# Edits to a nanobody against a DsbA family protein

Target, a DsbA family protein from Pseudomonadota: MDKDKNVIYVGDPMCSWCYGFANTIRGLRDLFGARVRFRLVMGGLRPDGTHIADDQYTGFLRGHWAEVGQRTGQPFRFDILKRTGWVYDTEKACRAVVAMRRIDPQAEWDYFAAAQKGFYHDNHDPNDPRSYARLAHALGVSESDFLAAYQGEDAIGETQQDFAWARQIGVSSFPTVVLQDAKGLRALTVGYRPLEILQPLMAQWLDG

Starting nanobody (numbered sequentially, not by an antibody scheme): EVQLVESGGGLVQAGGSLRLSCVASGITLDGNIVAWYRQPPGNERDWVATIYGDSTYYADSVKGRFTVSRDNAKNTLYLQMNSLEPEDTATYYCWDDEYNIWGQGTLVTVSS

The two are predicted to dock like this:
């Protein structure tokens, strides 16, 4: 409806607070998606991550995820934390979302949510491209088409463009929601906030 | 124990209809990506339809003819197949992403 306004969500599928924010952003899209365009931008929480999951690090993550779950109500499971050897590099998950965006932009938001659930709930290996391809296939994109895009220079480049854009506008923590209109950019939220807090702010921005 | 059990397959004339069911136990289908796949005789397994939350997705070959749905109270996935064609002949499988688990399959044969 409003061609001159955008709501821009900067997030990362392997950011715990972004997973905690899943119901809030879905609620905002459900309530306002007919009035304003919502855009998803990959933020790159740990795009150069080299830390290999070991017992000490996964113990830290377990405590942190439990806190996020308690505060947000999002269901976390900890099976992935019983597996060692995977690398906490969030670029791979971000690039999977960008690959889907390039193939079927209508599935991008569902794919982002599915990738989050895969890591935080369903014990999907975040470094295994076949885990991402299986999710894409279930959303109607063949595994071979997905893998070709995922490994291609265009998806790699667009992922880096998302990261660069987020940094250029000053976004370095996630989730962040930015409102864009003729006056420029301003934050709706930096960090998690529940839907009941953000909903009236969105309505006021759109009505005014 | 996690199980998916398909039923409702059979022999049907071209132009006919069938409804397949997939009953889940040990997991809750609501909130998962849940899908139907099919394997035609002598061919690889093909994706057919998916339900995830309020979103549904369909292969081009079945759009307008097949409808996927989920009954959360019965923890059951359905595939309503209308205007069946001989090319729809296959073993149909239910799949759930949480455990990457498959049912045993139910055979659908469409005669011309």
């Amino acid at each position: 409806m409003d061609k001159d306004k955008n709501v821009i969500y900067v997030g990362d599928p392997m950011c715990s607070w972004c997973y905690g924010f899943a119901n809030t952003i879905r609620g905002l899209r459900d309530l306002f998606g007919a009035r304003v365009r919502f855009r998803l931008v990959m933020g790159g929480l740990r795009p150069d991550g080299t830390h290999i999951a070991d017992d000490q690090y996964t113990g830290f993550l377990r405590g942190h995820w439990a806190e996020v779950g308690q505060r947000t109500g999002q269901p976390f499971r900890f099976d992935i934390l019983k597996r060692t050897g995977w690398v906490y590099d969030t670029e791979k998950a971000c690039r999977a979302v960008v690959a889907m965006r390039r193939i079927d932009p209508q599935a991008e938001w569902d794919y982002f949510a599915a990738a989050q659930k895969g890591f935080y709930h369903d014990n999907h290996d975040p470094n295994d491209p076949r885990s991402y391809a299986r999710l894409a296939h279930a959303l109607g994109v063949s595994e071979s088409d997905f893998l070709a895009a995922y490994q291609g220079e265009d998806a790699i480049g667009e992922t880096q463009q998302d990261f660069a854009w987020a940094r250029q506008i000053g976004v370095s923590s996630f989730p962040t929601v930015v409102l864009q209109d003729a006056k420029g950019l301003r934050a709706l939220t930096v960090g998690y906030r529940p839907l009941e807090i953000l909903q009236p702010l969105m309505a006021q921005w759109l009505d005014g | 124990e996690v199980q998916l059990v398909e039923s409702g397959g059979g022999l049907v004339q071209a132009g006919g209809s069938l409804r397949l069911s997939c009953v889940a136990s040990g997991i809750t289908l609501d909130g998962n990506i849940v899908a139907w796949y099919r394997q035609p005789p002598g061919n690889e397994r093909d994706w057919v339809a998916t339900i995830y939350g309020d979103s549904t997705y369909y292969a081009d070959s079945v759009k307008g003819r097949f409808t996927v749905s989920r009954d959360n109270a019965k923890n059951t996935l359905y595939l309503q197949m209308n205007s069946l064609e001989p090319e729809d002949t296959a073993t149909y499988y239910c799949w759930d992403d949480e455990y990457n688990i498959w049912g045993q399959g139910t055979l659908v044969t469409v005669s011309s």

All structures and effects on binding described here are computed, and none comes from an experiment.

1. The first candidate changes Tyr52 to Val and Tyr57 to Ile in CDR2 of the starting nanobody, the initial template. Tyr52 rests on target Asp110 and Ala114, while Tyr57 contacts target Ala107 and Leu139 and hydrogen-bonds to Asp110. The pair is disfavored by the calculation. No reliable pose emerges; the smaller side chains may cover this helical surface less well, but their effects cannot be separated.

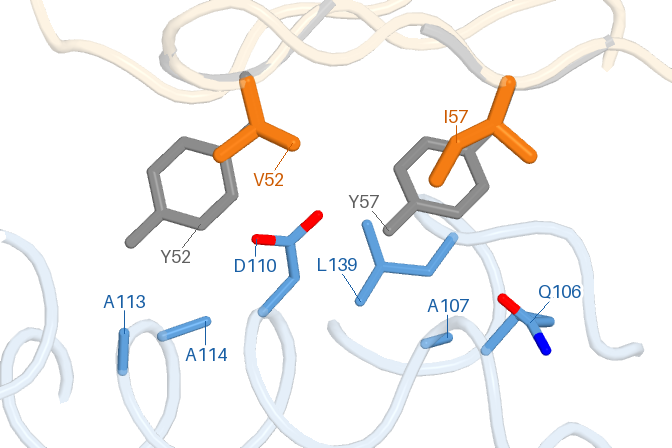
Tyr52 to Val and Tyr57 to Ile, overlaid on the template pose near target Ala107, Asp110, Ala114 and Leu139, with old side chains gray, new ones orange and target residues blue. In every panel, a dashed line is a polar contact in that particular model; the discussion ignores those that don't recur across predictions.

2. Tyr52 to Asn removes only the ring that covers target Asp110 and Ala114. This candidate is a poorer predicted binder. Its placement is uncertain, but the result suggests that a short amide cannot replace the broad aromatic face.

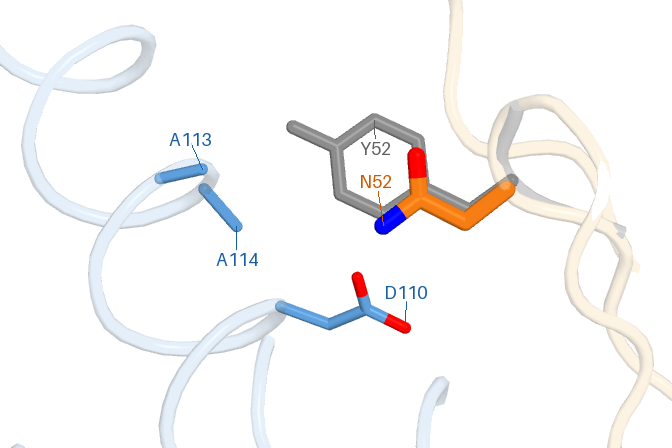
Tyr52 to Asn, overlaid on the template pose beside target Asp110, Ala113 and Ala114.

3. Asn32 to Lys, in CDR1, accompanies Tyr52 to Arg. Asn32 hydrogen-bonds to target Lys117, and Tyr52 lies against target Asp110 and Ala114. Together the edits are predicted to destabilize the complex. The model settles on no clear pose. Repulsion between the two lysines and loss of the ring are both plausible causes.

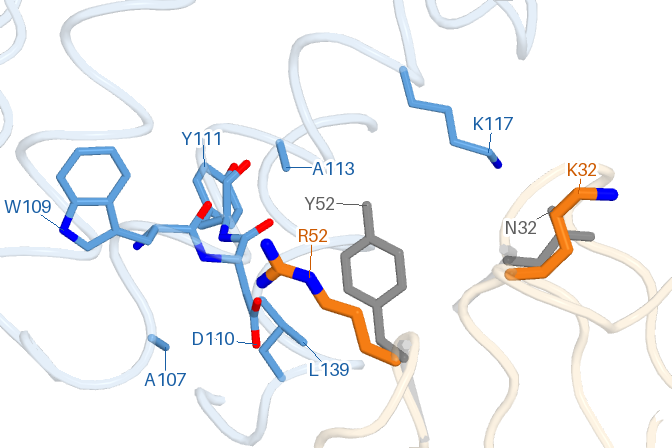
Asn32 to Lys and Tyr52 to Arg, overlaid on the template pose near target Asp110, Ala113 and Lys117.

4. Tyr99 to Lys replaces a CDR3 residue that only grazes target Arg77. The calculation favors this candidate, which becomes the template. Lys99 sits near the similarly charged Arg77, so its own contacts do not explain the gain. A new hydrogen bond from the backbone of binder Asp97 to target His124 may reflect a better-seated loop.

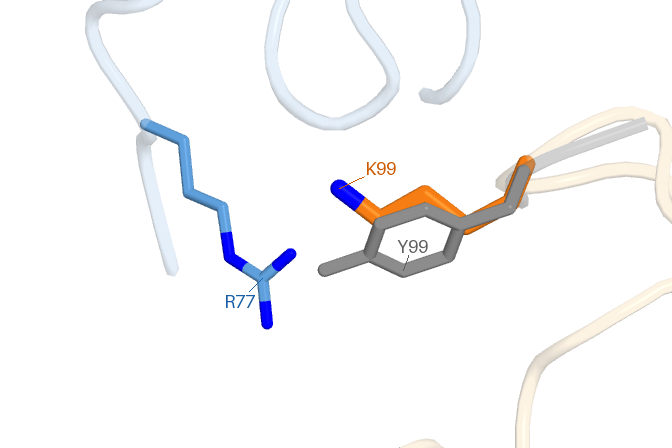
Tyr99 to Lys, with target Arg77.

5. Ser55 to Ile alters a CDR2 residue that hydrogen-bonds to target Asp110. The result is a much poorer predicted binder, with no dependable pose. Isoleucine has no hydroxyl to offer the carboxylate, and its branched bulk probably crowds the site.

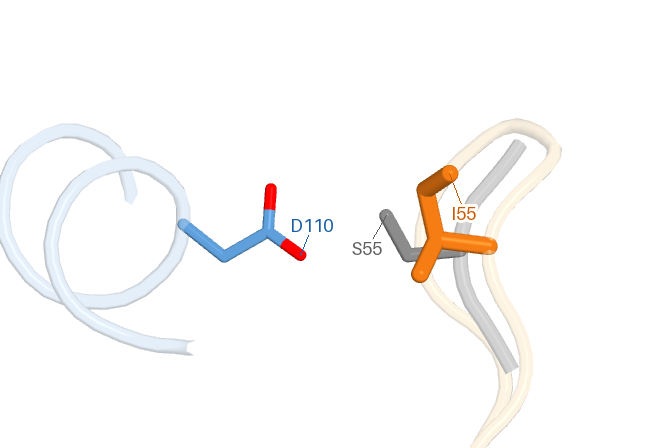
Ser55 to Ile, overlaid on the template pose beside target Asp110.

6. This candidate combines Ile33 to Gln with Ser55 to Gly. Ile33, in CDR1, touches target Ala114, and Ser55 bonds to target Asp110. The combination is disfavored by the calculation and cannot be placed with confidence. A polar amide facing a nonpolar patch, the missing serine hydroxyl, or both could be responsible.

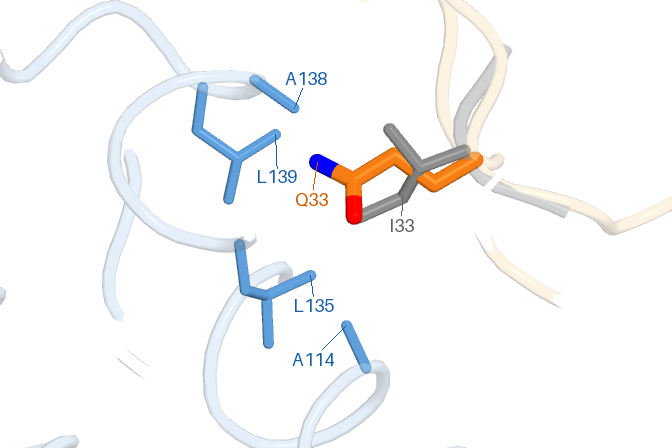
Ile33 to Gln, overlaid on the template pose among target Ala114, Leu135, Ala138 and Leu139.

7. Glu98 to Asp shortens a CDR3 side chain that forms a salt bridge with target Arg77 while lying against the negatively charged target Asp122. The edit is predicted to destabilize the complex. Asp98 keeps the bridge and the nearby like charge but no longer packs against Asp122, and binder Asp97 loses its backbone bond to target His124. The shorter acid seems to retain the repulsion while fitting less well.

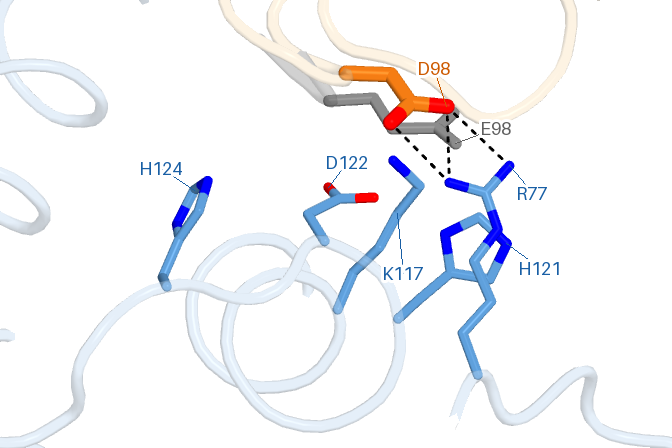
Glu98 to Asp, with target Arg77, Asp122 and His124.

8. Ser55 to Lys puts a positive charge in place of the serine bonded to target Asp110. The calculation strongly disfavors it and yields no trustworthy pose. Although lysine could in principle pair with aspartate, this result and that for isoleucine suggest a site suited to a small hydrogen-bond donor.

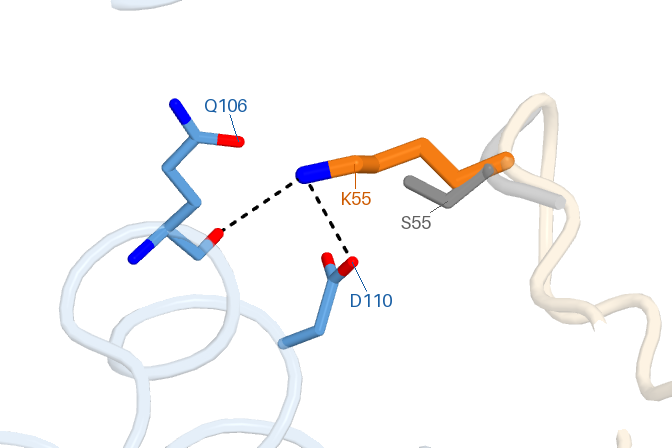
Ser55 to Lys, with target Gln106 and Asp110.

9. Ile33 to Val trims one carbon from the side chain touching target Ala114. This candidate is a much better predicted binder and becomes the template. Val33 lightly brushes target Ala114, Leu135, Ala138 and Leu139. Elsewhere, binder Tyr52 gains contact with target Ala113, and binder Glu98 forms a salt bridge with target Lys117. A smaller residue that remains nonpolar may let the neighboring loops settle closer.

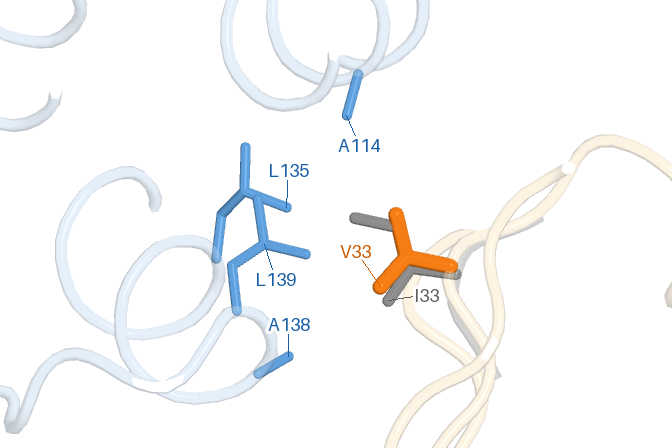
Ile33 to Val, with target Ala114, Leu135, Ala138 and Leu139.

10. Glu98 to Gly removes a side chain that bridges to target Arg77 and Lys117 and presses against target Asp122; the residue's backbone bonds to target His124. The edit is predicted to stabilize the complex and is carried forward. Gly98 keeps only the backbone bond, and binder Asp97 no longer lies close to Asp122. Relief of repulsion among these acids apparently outweighs the lost salt bridges.

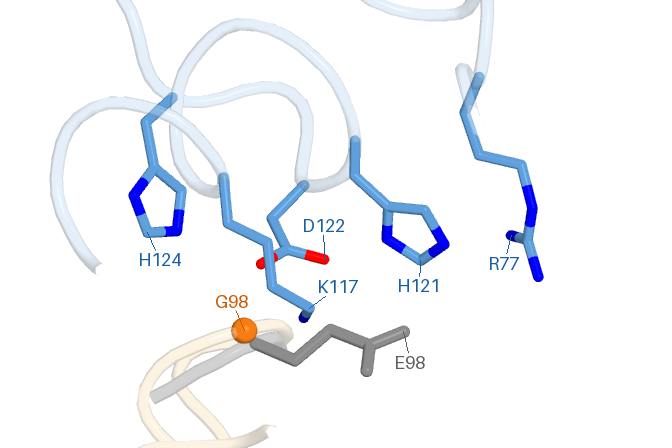
Glu98 to Gly, with target Arg77, Lys117, Asp122 and His124.

11. Tyr52 to Gly is paired with Tyr57 to Pro. Tyr52 covers target Asp110, Ala113 and Ala114, while Tyr57 meets target Ala107 and Leu139 and bonds to Asp110. The candidate is strongly disfavored by the calculation, and its pose is unresolved. Losing both rings probably strips away much of the CDR2 packing, and glycine and proline may also disturb the backbone.

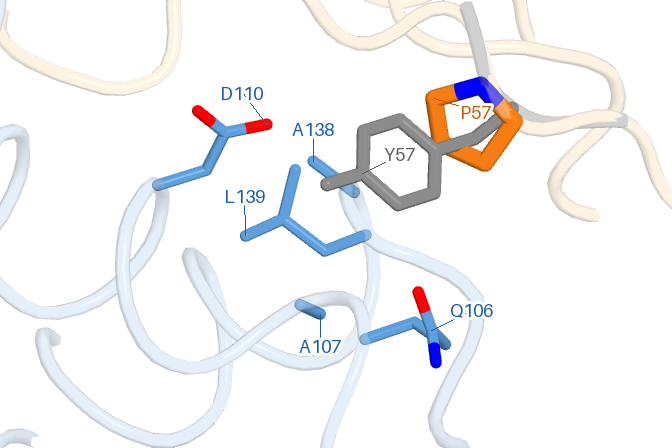
Tyr57 to Pro, overlaid on the template pose near target Ala107, Asp110 and Leu139.

12. Asp97 to Glu lengthens a CDR3 residue whose backbone hydrogen-bonds to target His124. The edit is predicted to destabilize the complex greatly. With no reliable pose, contacts cannot explain the loss, though a longer acid might fit poorly or bring its charge back toward target Asp122.

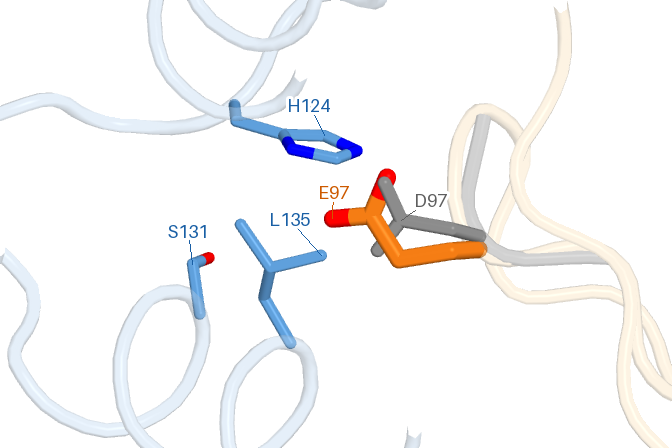
Asp97 to Glu, overlaid on the template pose near target His124, Ser131 and Leu135.

13. Asp97 to Ser and Gly98 to Tyr change neighbors that both bond to target His124 through their backbones. The calculation favors the pair, and both enter the template. Ser97 keeps its backbone bond and adds a hydrogen bond to target Asp122, while Tyr98 lies against target Arg77, His121 and Asp122. Binder Lys99 trades its proximity to Arg77 for a salt bridge with target Asp79 and a backbone-to-backbone bond with Asp122. The backbone of binder Gly31 also bonds to target Lys117. Neutral residues seem to suit the surroundings of Asp122, although neither edit can be credited alone.

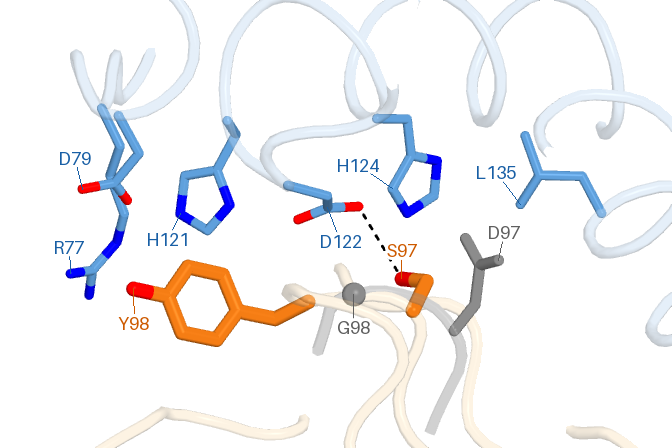
Asp97 to Ser and Gly98 to Tyr, with target Arg77, Asp79, His121, Asp122 and His124.

14. Lys99 to Tyr restores the original residue where lysine now pairs with target Asp79 and shares a backbone bond with target Asp122. The reversion is a much poorer predicted binder. Tyr99 rests on target Asn123 instead, and binder Gly31 loses its bond to target Lys117. Lysine is preferred in both loop contexts, and here its salt bridge probably helps anchor CDR3.

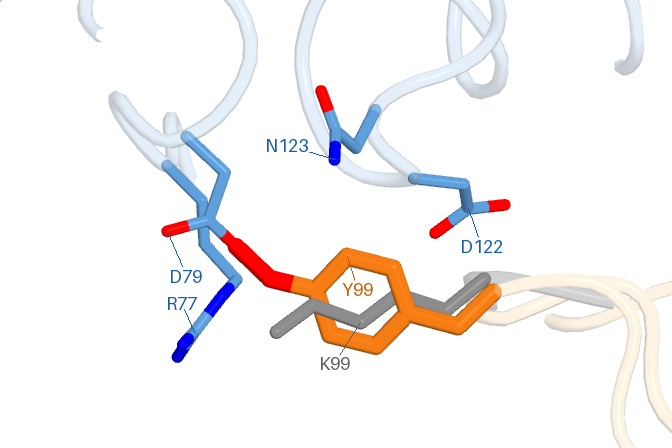
Lys99 to Tyr, with target Arg77, Asp79, Asp122 and Asn123.

15. Tyr52 to Trp enlarges a residue that covers target Asp110, Ala113 and Ala114 and hydrogen-bonds to the Ala114 backbone. The calculation strongly disfavors the edit. Trp52 touches the same residues but lacks that bond. Binder Tyr57 also loses contact with target Ala107, and binder Gly31 its bond to target Lys117. Aromatic character alone appears insufficient, as the larger ring has no hydroxyl and may displace its neighbors.

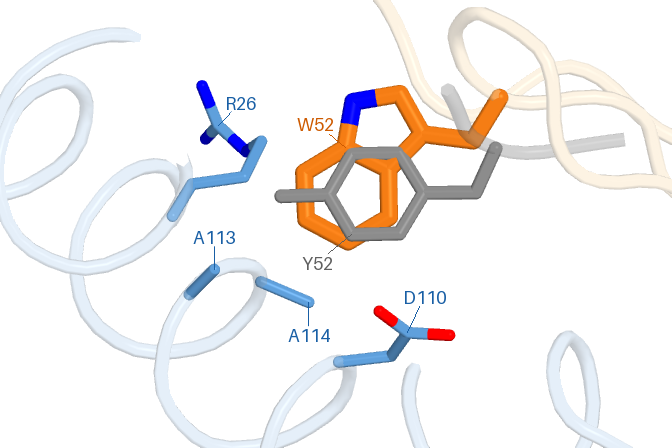
Tyr52 to Trp, with target Arg26, Asp110, Ala113 and Ala114.

The best design is candidate 13, which differs from the start by Ile33 to Val, Asp97 to Ser, Glu98 to Tyr and Tyr99 to Lys. It is a much better predicted binder than the starting nanobody, and its interface is modelled with confidence.

Final sequence: EVQLVESGGGLVQAGGSLRLSCVASGITLDGNVVAWYRQPPGNERDWVATIYGDSTYYADSVKGRFTVSRDNAKNTLYLQMNSLEPEDTATYYCWDSYKNIWGQGTLVTVSS

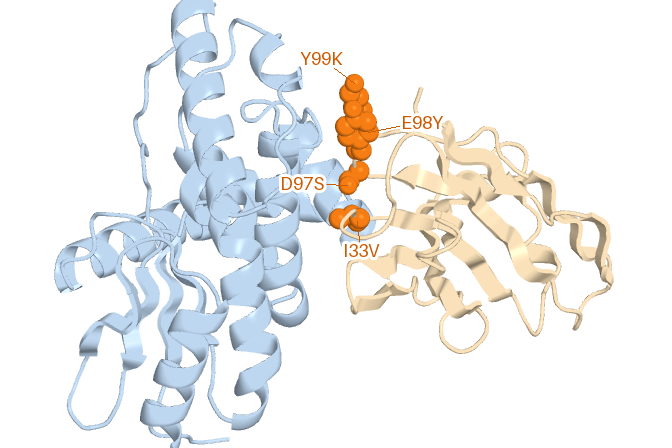
The whole final complex, with the target pale blue, the binder pale orange and side chains that differ from the start shown as orange spheres.

Against this target, the predictions favor a CDR2 that keeps Tyr52, Ser55 and Tyr57 around target Asp110, with rings covering the neighboring alanines and hydroxyls supplying hydrogen bonds. In CDR1 they favor a small nonpolar valine at position 33, while Gly31 and Asn32 bond to target Lys117. In CDR3 they favor neutral Ser97 and Tyr98 beside target Asp122, followed by a lysine that can reach target Asp79. Binder Tyr37, Trp47, Thr50, Trp95 and Asn100 contact the target stretch from Arg134 to Gly140, but no candidate tests them.

The predictions argue against replacing binder Tyr52, even with tryptophan, against bulky side chains at position 55, and against acids at positions 97 and 98. An acid's salt bridges may not be worth keeping when it also sits beside target Asp122.